Reshaping a nanobody against a SpoIIAA-like protein

The target, a SpoIIAA-like protein from Flavobacteriaceae: MNIIDSPVNSKIIATYTISIGKIYIFDCYVVAEYNEGLHLSFDDYEDVINIIDMHFANRKFGYIANRVNSYSFLLTDAHKYHKALPNLHVYAVVYYSTLARQNVDLENRFFQFNRESFSELSSAIEWVKMAMSKIKETQC

The starting nanobody: EVQLQASGGGLVQAGGSLRLSCAASRSFFPMKLMGWYRQAPGKQRELVASISRKGGEIYPDSVKGRFAISRDNAENTVYLQMNSLKPEDTAVYYCNTNDSSNKRFWGQGTQVTVSS

Predicted structure:
């Protein structure tokens, strides 16, 4: 399910259309929906990182990769994401196929984030909101 | 510490234009991002434009194509050109910057009112 078709559509604070897809800002988390068929490297995320910095600065935030489209990224870039996003508290991935789930399981071997995968967007949102609510200074 | 002062607001008819200025008390070095935010009564503050040290510009879809951010490092000033203004653009506009540690510095706002 795309985030705009979800019950939380009315809670979107801002929407960004960038070269690699769409970024949706919420009060304490971000939803990313990237374009079909991309092969991403860390440099392709420059706009995403800057958008996050403008909205969250030094505040902790949750990140949801809503993979309604199929894309890949360079797994050896994982350390670059850790350096660029020190305030990413929880990382949810929503998959929509068995193959996509297998790809997420492989990715988890490269990341040090608190990262979980979900077969439903609603489950990912609930998990992120719950994890963020445990941080006393969050806006959730 | 940097002090920021936003100016250039006013009353304008829908479809009109305004140019906002944000003067900084010192050089933008070592500032990471410069941004414009707005807040309407009863609403959360929202980003409307940002420009990076490398000159990369970011706009939310609500203003993309209508607003343009620019900076003048010699004048220590950031501008927001607002075209095709709509009544929903009515807000107090603030400028903001952050350093490499993501510490934020806010300016005083300037009122923009767009009449139908």
């Amino acid at each position: 399910m795309n985030i705009i078709d979800s019950p939380v559509n009315s809670k979107i604070i801002a929407t960004y259309t960038i070269s690699i897809g769409k970024i949706y800002i919420f009060d304490c988390y971000v939803v990313a929906e990237y374009n079909e068929g991309l092969h991403l490297s860390f440099d392709d995320y420059e706009d995403v990182i800057n958008i996050i910095d403008m909205h969250f600065a030094n505040r902790k935030f949750g990140y949801i990769a809503n993979r309604v489209n199929s894309y890949s990224f360079l797994l050896t870039d994982a350390h670059k994401y850790h350096k660029a996003l020190p305030n990413l508290h929880v990382y949810a991935v929503v998959y929509y196929s068995t193959l996509a789930r297998q790809n997420v399981d492989l990715e988890n071997r490269f990341f040090q984030f608190n990262r979980e995968s979900f077969s439903e967007l609603s489950s990912a949102i609930e998990w992120v909101k719950m994890a963020m609510s445990k941080i006393k200074e969050t806006q959730c | 510490e940097v002090q920021l002062q936003a100016s250039g607001g006013g009353l304008v008819q829908a479809g009109g234009s305004l140019r906002l200025s944000c003067a900084a008390s010192r050089s933008f070095f070592p500032m990471k991002l410069m941004g414009w935010y707005r807040q309407a009564p009863g609403k959360q503050r929202e980003l409307v434009a940002s420009i990076s040290r490398k000159g990369g510009e970011i706009y939310p879809d609500s203003v993309k194509g209508r607003f343009a951010i620019s900076r003048d490092n010699a004048e220590n000033t950031v501008y927001l050109q607002m075209n095709s203004l709509k009544p929903e653009d009515t807000a107090v506009y603030y400028c903001n910057t952050n350093d490499s540690s993501n510490k934020r510095f806010w300016g005083q706002g300037t009122q923009v009112t767009v009449s139908s």

Numbering runs sequentially along each chain, not by an antibody scheme. The target's site combines a helical stretch (Glu46, Asp47, Asn50, Ile51, Asp53, Met54, His55), strand residues including Thr15, Tyr16 and Thr17, and loop residues Ala57 and Asn58. The nanobody meets it with its three binding loops, CDR1 to CDR3, and with its framework, where Tyr37 and Leu47 rest on target Met54 and Asp61 hydrogen-bonds to the strand.

All structures and binding effects here are model predictions, and experiments might show otherwise. Every swap is in the nanobody, and each design is built on and compared with the template, the best design so far.

The first design has asparagine in place of CDR1's Lys32, which forms a salt bridge with target Asp53, and tyrosine in place of CDR2's Ile58, which packs against target Tyr16, Asp47, Asn50 and Ile51. The pair is predicted to diminish binding sharply. No reliable pose emerges; the lost charge, the bulky ring or both could be responsible.

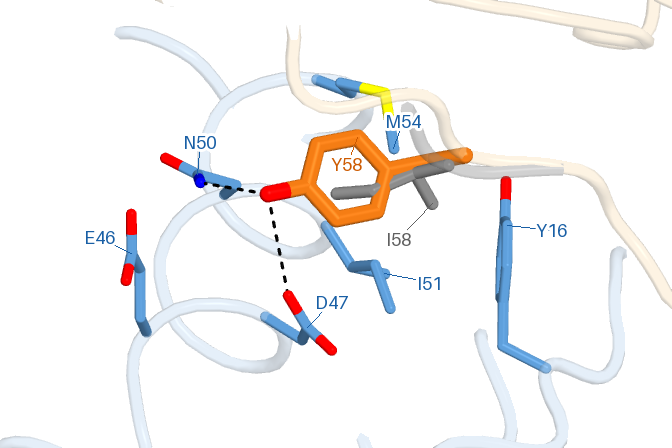
Tyrosine in place of Ile58 near target Tyr16, Asp47, Asn50 and Ile51, with the old side chain gray, the new one orange and target residues blue. Here and below, any dashes link polar atoms that lie close in one sampled model; the text goes by what most predictions agree on, which may be fewer bonds.

In CDR2, aspartate goes in place of Ser50, which lies against target Met54, and arginine in place of Lys54, which grazes target Glu46. Predicted binding is greatly diminished. The model cannot place this nanobody with confidence, perhaps because a charged carboxylate is costly to bury against methionine.

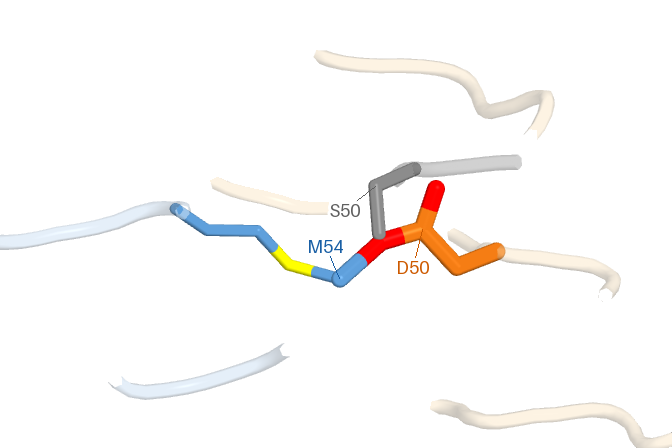
Aspartate in place of Ser50, beside target Met54.

CDR3 takes methionine in place of Ser101 and arginine in place of Asn102, both of which hydrogen-bond through their backbones to target Asn58. This is predicted to boost binding, and the design becomes the template. Met101 packs on target Met54 and Ala57, while Arg102 lies against Ala57 and forms a salt bridge with target Asp53. Added nonpolar contact and charge pairing may outweigh the lost hydrogen bonds, including one from nanobody Arg104 to the backbone of target Asp53.

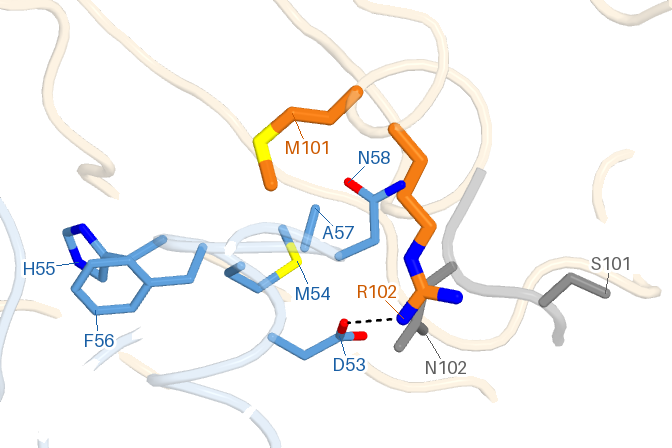
Methionine in place of Ser101 and arginine in place of Asn102 near target Asp53, Met54, Ala57 and Asn58, with the old binder laid onto the new pose.

Next come arginine in place of Lys32 and methionine in place of CDR2's Ser52. In this template, both old residues only brush target Asn50. The model predicts greatly diminished binding and offers no dependable pose. Such light contacts do not explain the result, though room for larger side chains may be limited.

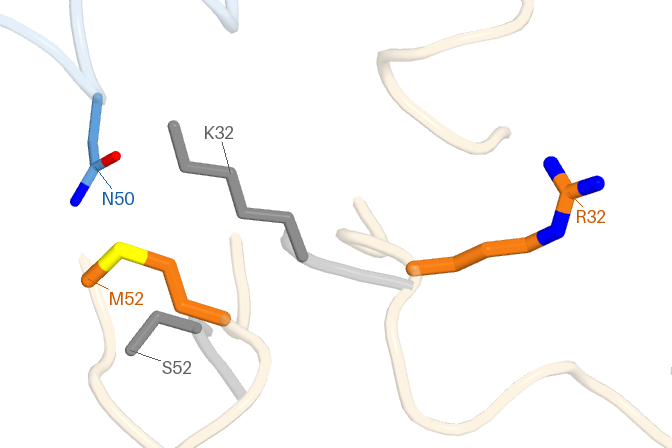
Methionine in place of Ser52 and arginine in place of Lys32, near target Asn50.

Another design puts leucine in place of CDR1's Gly35, at the edge of target Met54, and isoleucine in place of CDR2's Tyr59, just touching target Tyr16. Together they are predicted to diminish binding severely. The pose is uncertain, and the swaps may disturb the nanobody's own packing, since glycine can occupy spaces too tight for leucine.

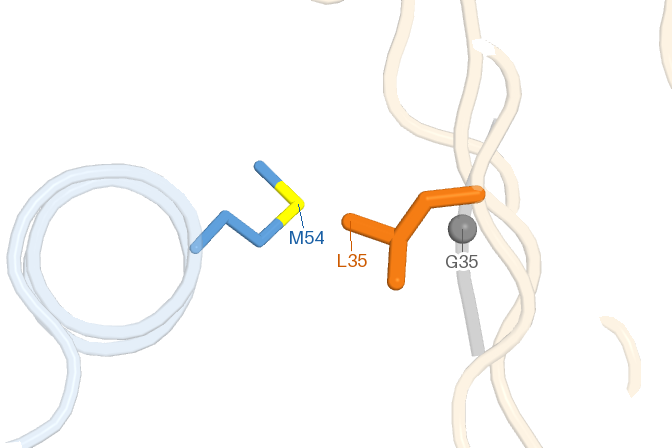
Leucine in place of Gly35, near target Met54.

Arginine in place of CDR1's Leu33 is paired with threonine in place of Ile58. The leucine packs on target Asn50, Asp53 and Met54, and the isoleucine on target Tyr16, Asp47 and Ile51. A steep drop in binding is predicted. No trustworthy pose remains, plausibly because both greasy contacts become polar at once.

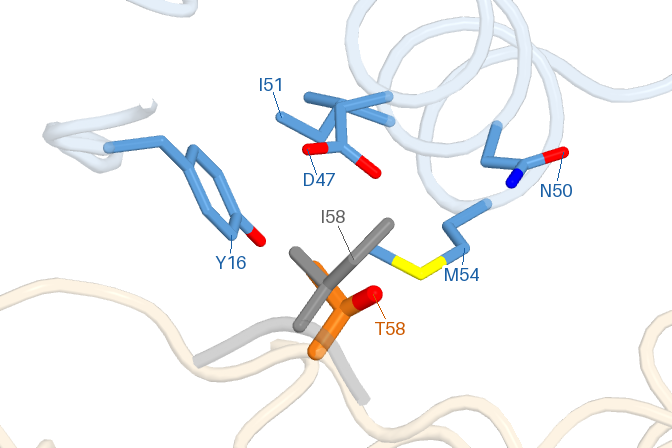
Threonine in place of Ile58, among target Tyr16, Asp47, Asn50, Ile51 and Met54.

Tyrosine now goes in place of Ser52, which skims target Asn50, and methionine in place of Arg102, the partner of target Asp53 and Ala57. The combination is predicted to diminish binding greatly. Tyr52 packs on target Glu46 and Asn50, but Met102 makes no lasting contact, and nanobody Tyr37 loses its hydrogen bond to the backbone of target Met54. The new ring may shift the interface, and the missing salt bridge may add to the cost.

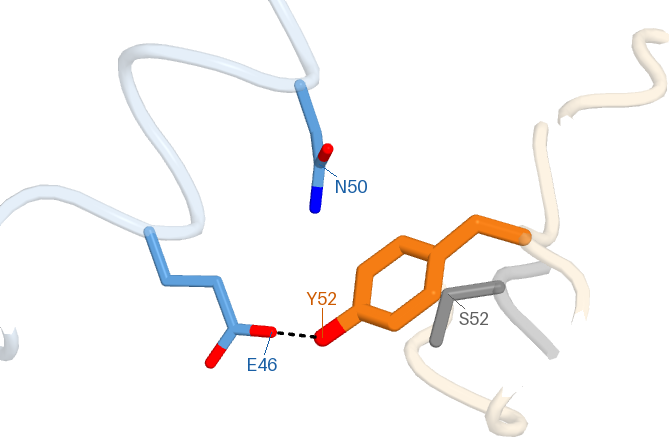
Tyrosine in place of Ser52, beside target Glu46 and Asn50.

Arginine appears again in place of Leu33, which covers target Asn50, Asp53 and Met54, now with tyrosine in place of CDR3's Asn98, which hydrogen-bonds to target Asp53. Binding is predicted to diminish. Arg33 hydrogen-bonds to target Asn50 and Tyr98 only grazes target Met54, while nanobody Tyr37 again loses its hydrogen bond. One new polar contact apparently cannot repay the weaker hold on target Asp53 and Met54.

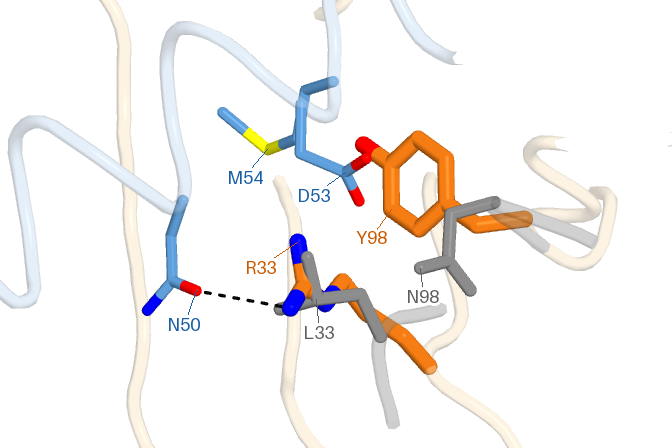
Arginine in place of Leu33 and tyrosine in place of Asn98, near target Asn50, Asp53 and Met54.

Aspartate in place of Ser50, against target Met54, is combined with tyrosine in place of Arg102, which pairs with target Asp53. Predicted binding falls steeply, leaving no convincing pose. Both designs with Asp50 behave this way, which casts suspicion on it, although neither tests it alone.

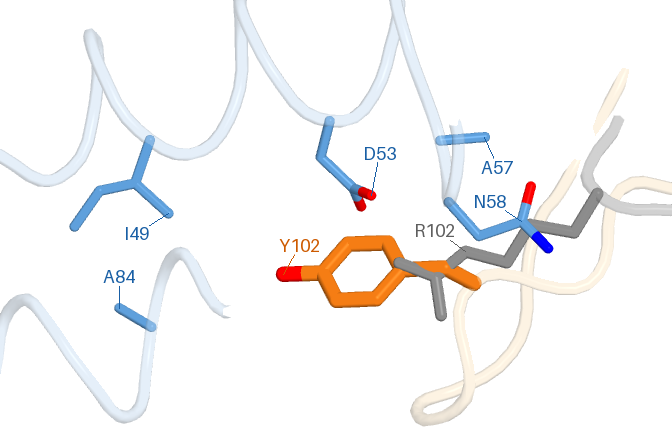
Tyrosine in place of Arg102 near target Asp53, Ala57 and Asn58, with the variant laid onto the earlier design's pose.

A single swap puts lysine in place of CDR2's Gly56, which has no stable contact with the target. It is predicted to boost binding and joins the template. Lys56 forms a salt bridge with target Asp47, the likely source of the gain, since its long side chain can carry a positive charge to the acidic helix. Meanwhile, nanobody Met101 loses its packing and Arg102 no longer holds the target steadily.

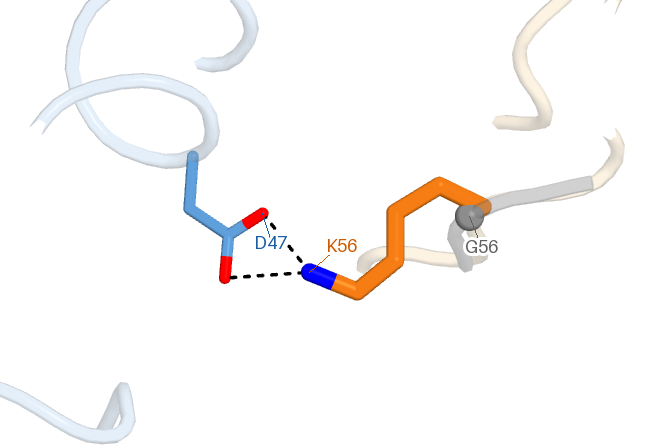
Lysine in place of Gly56, beside target Asp47.

Asparagine goes in place of both Ser52 and Arg102, neither of which keeps a steady contact in this template. The design is predicted to diminish binding. Asn52 hydrogen-bonds to target Glu46, and Asn102 to target Asp53 and the backbone of Ala57, while nanobody Asn98 loses its bond to target Asp53. These contacts do not readily explain the decline.

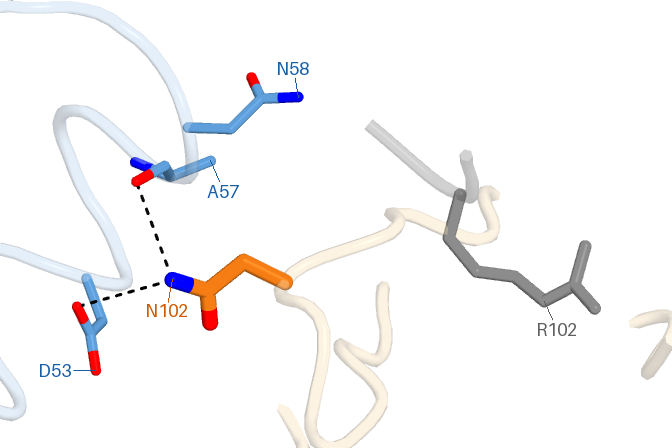
Asparagine in place of Arg102 near target Asp53, Ala57 and Asn58, with the old binder laid onto the new pose.

Phenylalanine in place of Tyr59, which brushes target Tyr16, comes with arginine in place of Asn98, a hydrogen-bond partner of target Asp53. The prediction is for much diminished binding. Phe59 keeps the light touch, and Arg98 forms a salt bridge with target Asp53 and packs on Ala57. The contacts leave the loss unexplained, but a new salt bridge clearly does not guarantee a better prediction.

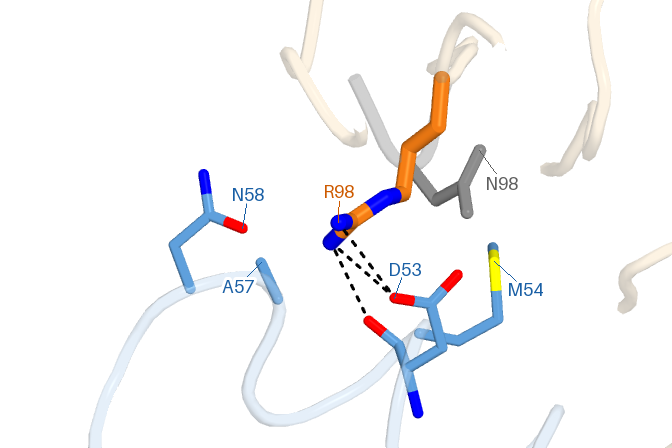
Arginine in place of Asn98, near target Asp53, Met54, Ala57 and Asn58.

CDR3 receives asparagine in place of Arg102 and glutamine in place of Arg104; neither arginine engages the target consistently. These swaps are predicted to boost binding, and both enter the template. Asn102, the starting residue restored, hydrogen-bonds to target Asp53 and, like Met101, through its backbone to target Asn58. Gln104 packs on target Ala57. Shorter, neutral side chains may let the loop settle, though Asn102's earlier showing suggests that its benefit depends on the accompanying swap.

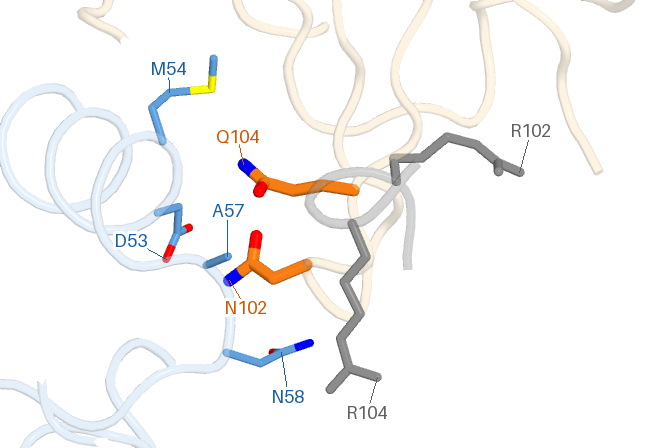
Asparagine in place of Arg102 and glutamine in place of Arg104 near target Asp53, Ala57 and Asn58, with the old binder laid onto the new pose.

In CDR1, arginine goes in place of Lys32, now paired with target Asp53, and phenylalanine in place of Leu33, which rests on target Asn50 and Met54. Diminished binding is predicted. Both new residues keep those contacts, but nanobody Tyr37 stops packing on target Met54, and Leu47 on target His55. The added bulk may lever the framework away.

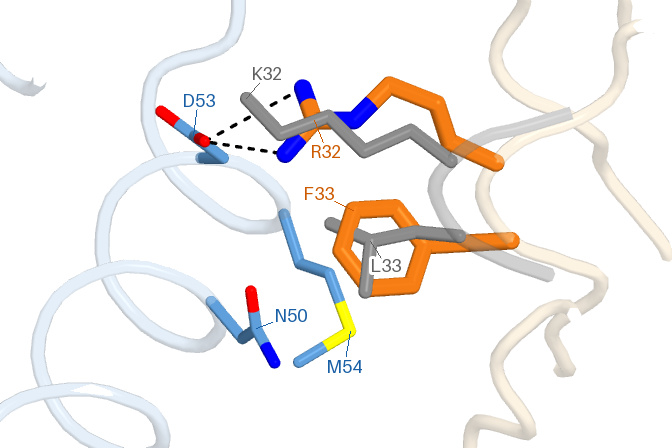
Phenylalanine in place of Leu33 and arginine in place of Lys32, near target Asn50, Asp53 and Met54.

Proline in place of Lys56, the partner of target Asp47, accompanies alanine in place of Asn102, which contacts target Asp53, Ala57 and Asn58. This is predicted to diminish binding drastically, and no pose is convincing. Neither new side chain can make the old polar contacts, and proline may also distort CDR2.

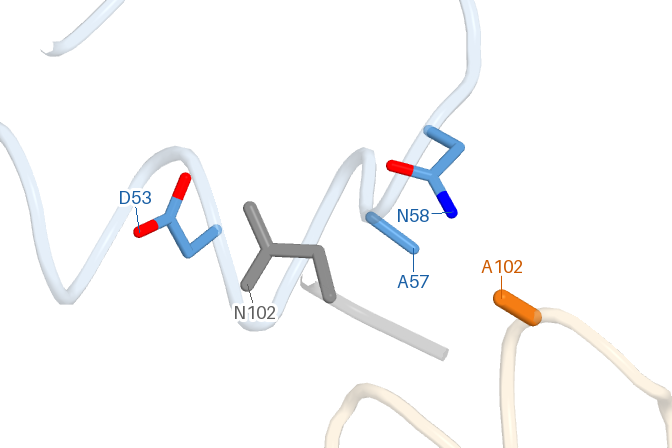
Alanine in place of Asn102 near target Asp53, Ala57 and Asn58, with the variant laid onto the earlier design's pose.

Asparagine goes in place of Ser52, which grazes target Glu46 and Asn50, and valine in place of Ile58, which packs on target Tyr16, Asp47 and Ile51. Predicted binding is essentially unchanged, so the template stays. Asn52 hydrogen-bonds to target Glu46, and Val58 keeps the isoleucine's partners, probably because it is similarly branched and nonpolar.

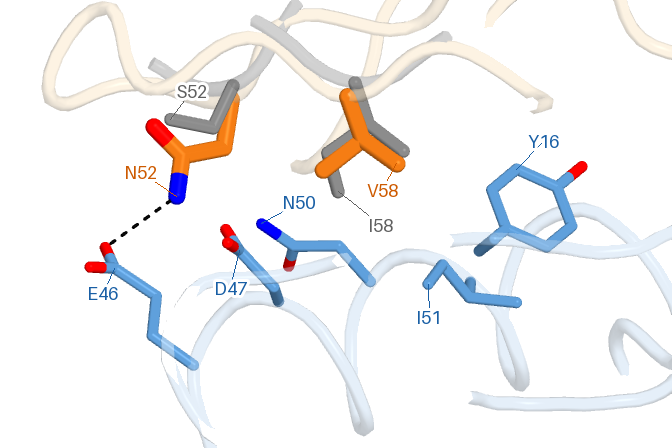
Valine in place of Ile58 and asparagine in place of Ser52, near target Tyr16, Glu46, Asp47, Asn50 and Ile51.

At the same positions and facing the same target residues, glycine goes in place of Ser52 and phenylalanine in place of Ile58. Here binding is predicted to diminish greatly. Gly52 makes no steady contact, and Phe58 packs on target Asp47 and Asn50 but misses Tyr16 and Ile51. A flat ring seems to fit that nonpolar patch poorly.

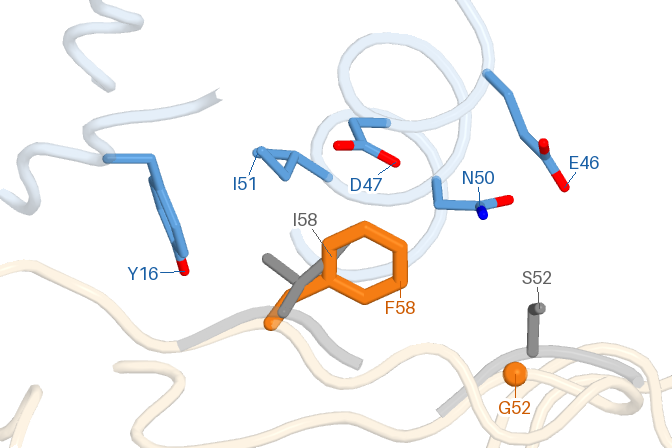
Phenylalanine in place of Ile58 and glycine in place of Ser52, near target Tyr16, Glu46, Asp47, Asn50 and Ile51.

Phenylalanine in place of Lys32, which pairs with target Asp53, comes with isoleucine in place of Leu33, which touches target Asn50 and Met54. The model predicts sharply diminished binding. Phe32 finds no stable partner, and Ile33 retains only target Met54, so the lost salt bridge and reduced packing may both matter.

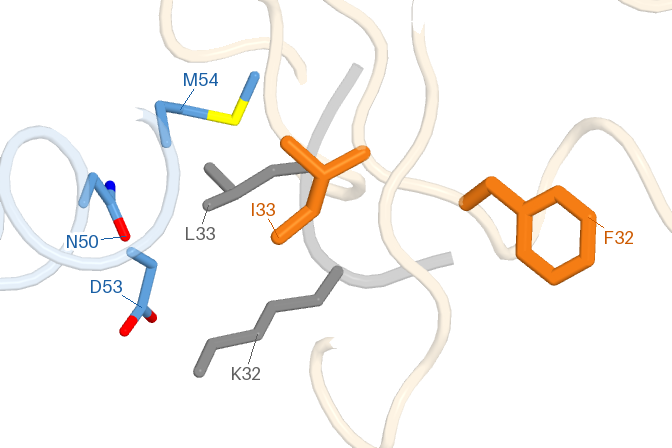
Isoleucine in place of Leu33 and phenylalanine in place of Lys32, near target Asn50, Asp53 and Met54.

The best design overall is the last template: EVQLQASGGGLVQAGGSLRLSCAASRSFFPMKLMGWYRQAPGKQRELVASISRKGKEIYPDSVKGRFAISRDNAENTVYLQMNSLKPEDTAVYYCNTNDSMNKQFWGQGTQVTVSS

It carries lysine in place of Gly56, methionine in place of Ser101 and glutamine in place of Arg104. Its interface is modelled with confidence, and it is predicted to bind far better than the starting nanobody.

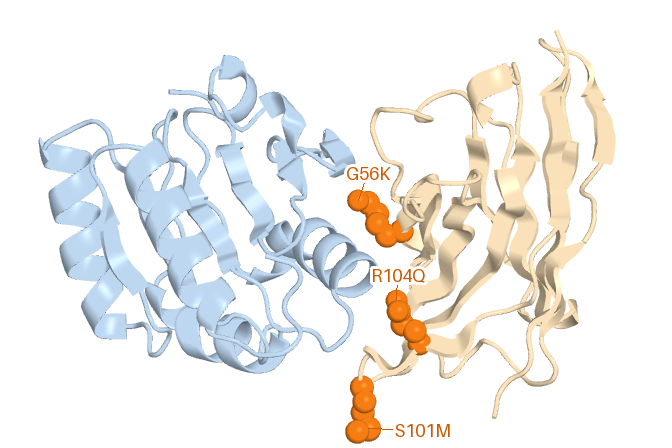
The whole final complex, with the target pale blue, the binder pale orange and the side chains that differ from the start as orange spheres.

For this target, the predictions favor a close nonpolar fit flanked by charge pairs. Nanobody Leu33, Tyr37, Leu47 and a small, neutral Ser50 surround target Met54, while a branched aliphatic residue at nanobody position 58, isoleucine or valine, covers target Tyr16 and Ile51. Lysines at nanobody positions 32 and 56 meet target Asp53 and Asp47. Framework Pro60, Asp61 and Lys64, never varied, hold the target's strand. In CDR3, the favored set is neutral: Asn98, Met101, Asn102 and Gln104, lying along target Asp53, Ala57 and Asn58.

The predictions argue against aspartate at nanobody position 50, aromatic rings at 58, large side chains at 35, 52 and 98, and replacing Lys32 or Leu33. Only Lys56 is tested alone, so these warnings are inferences from paired swaps.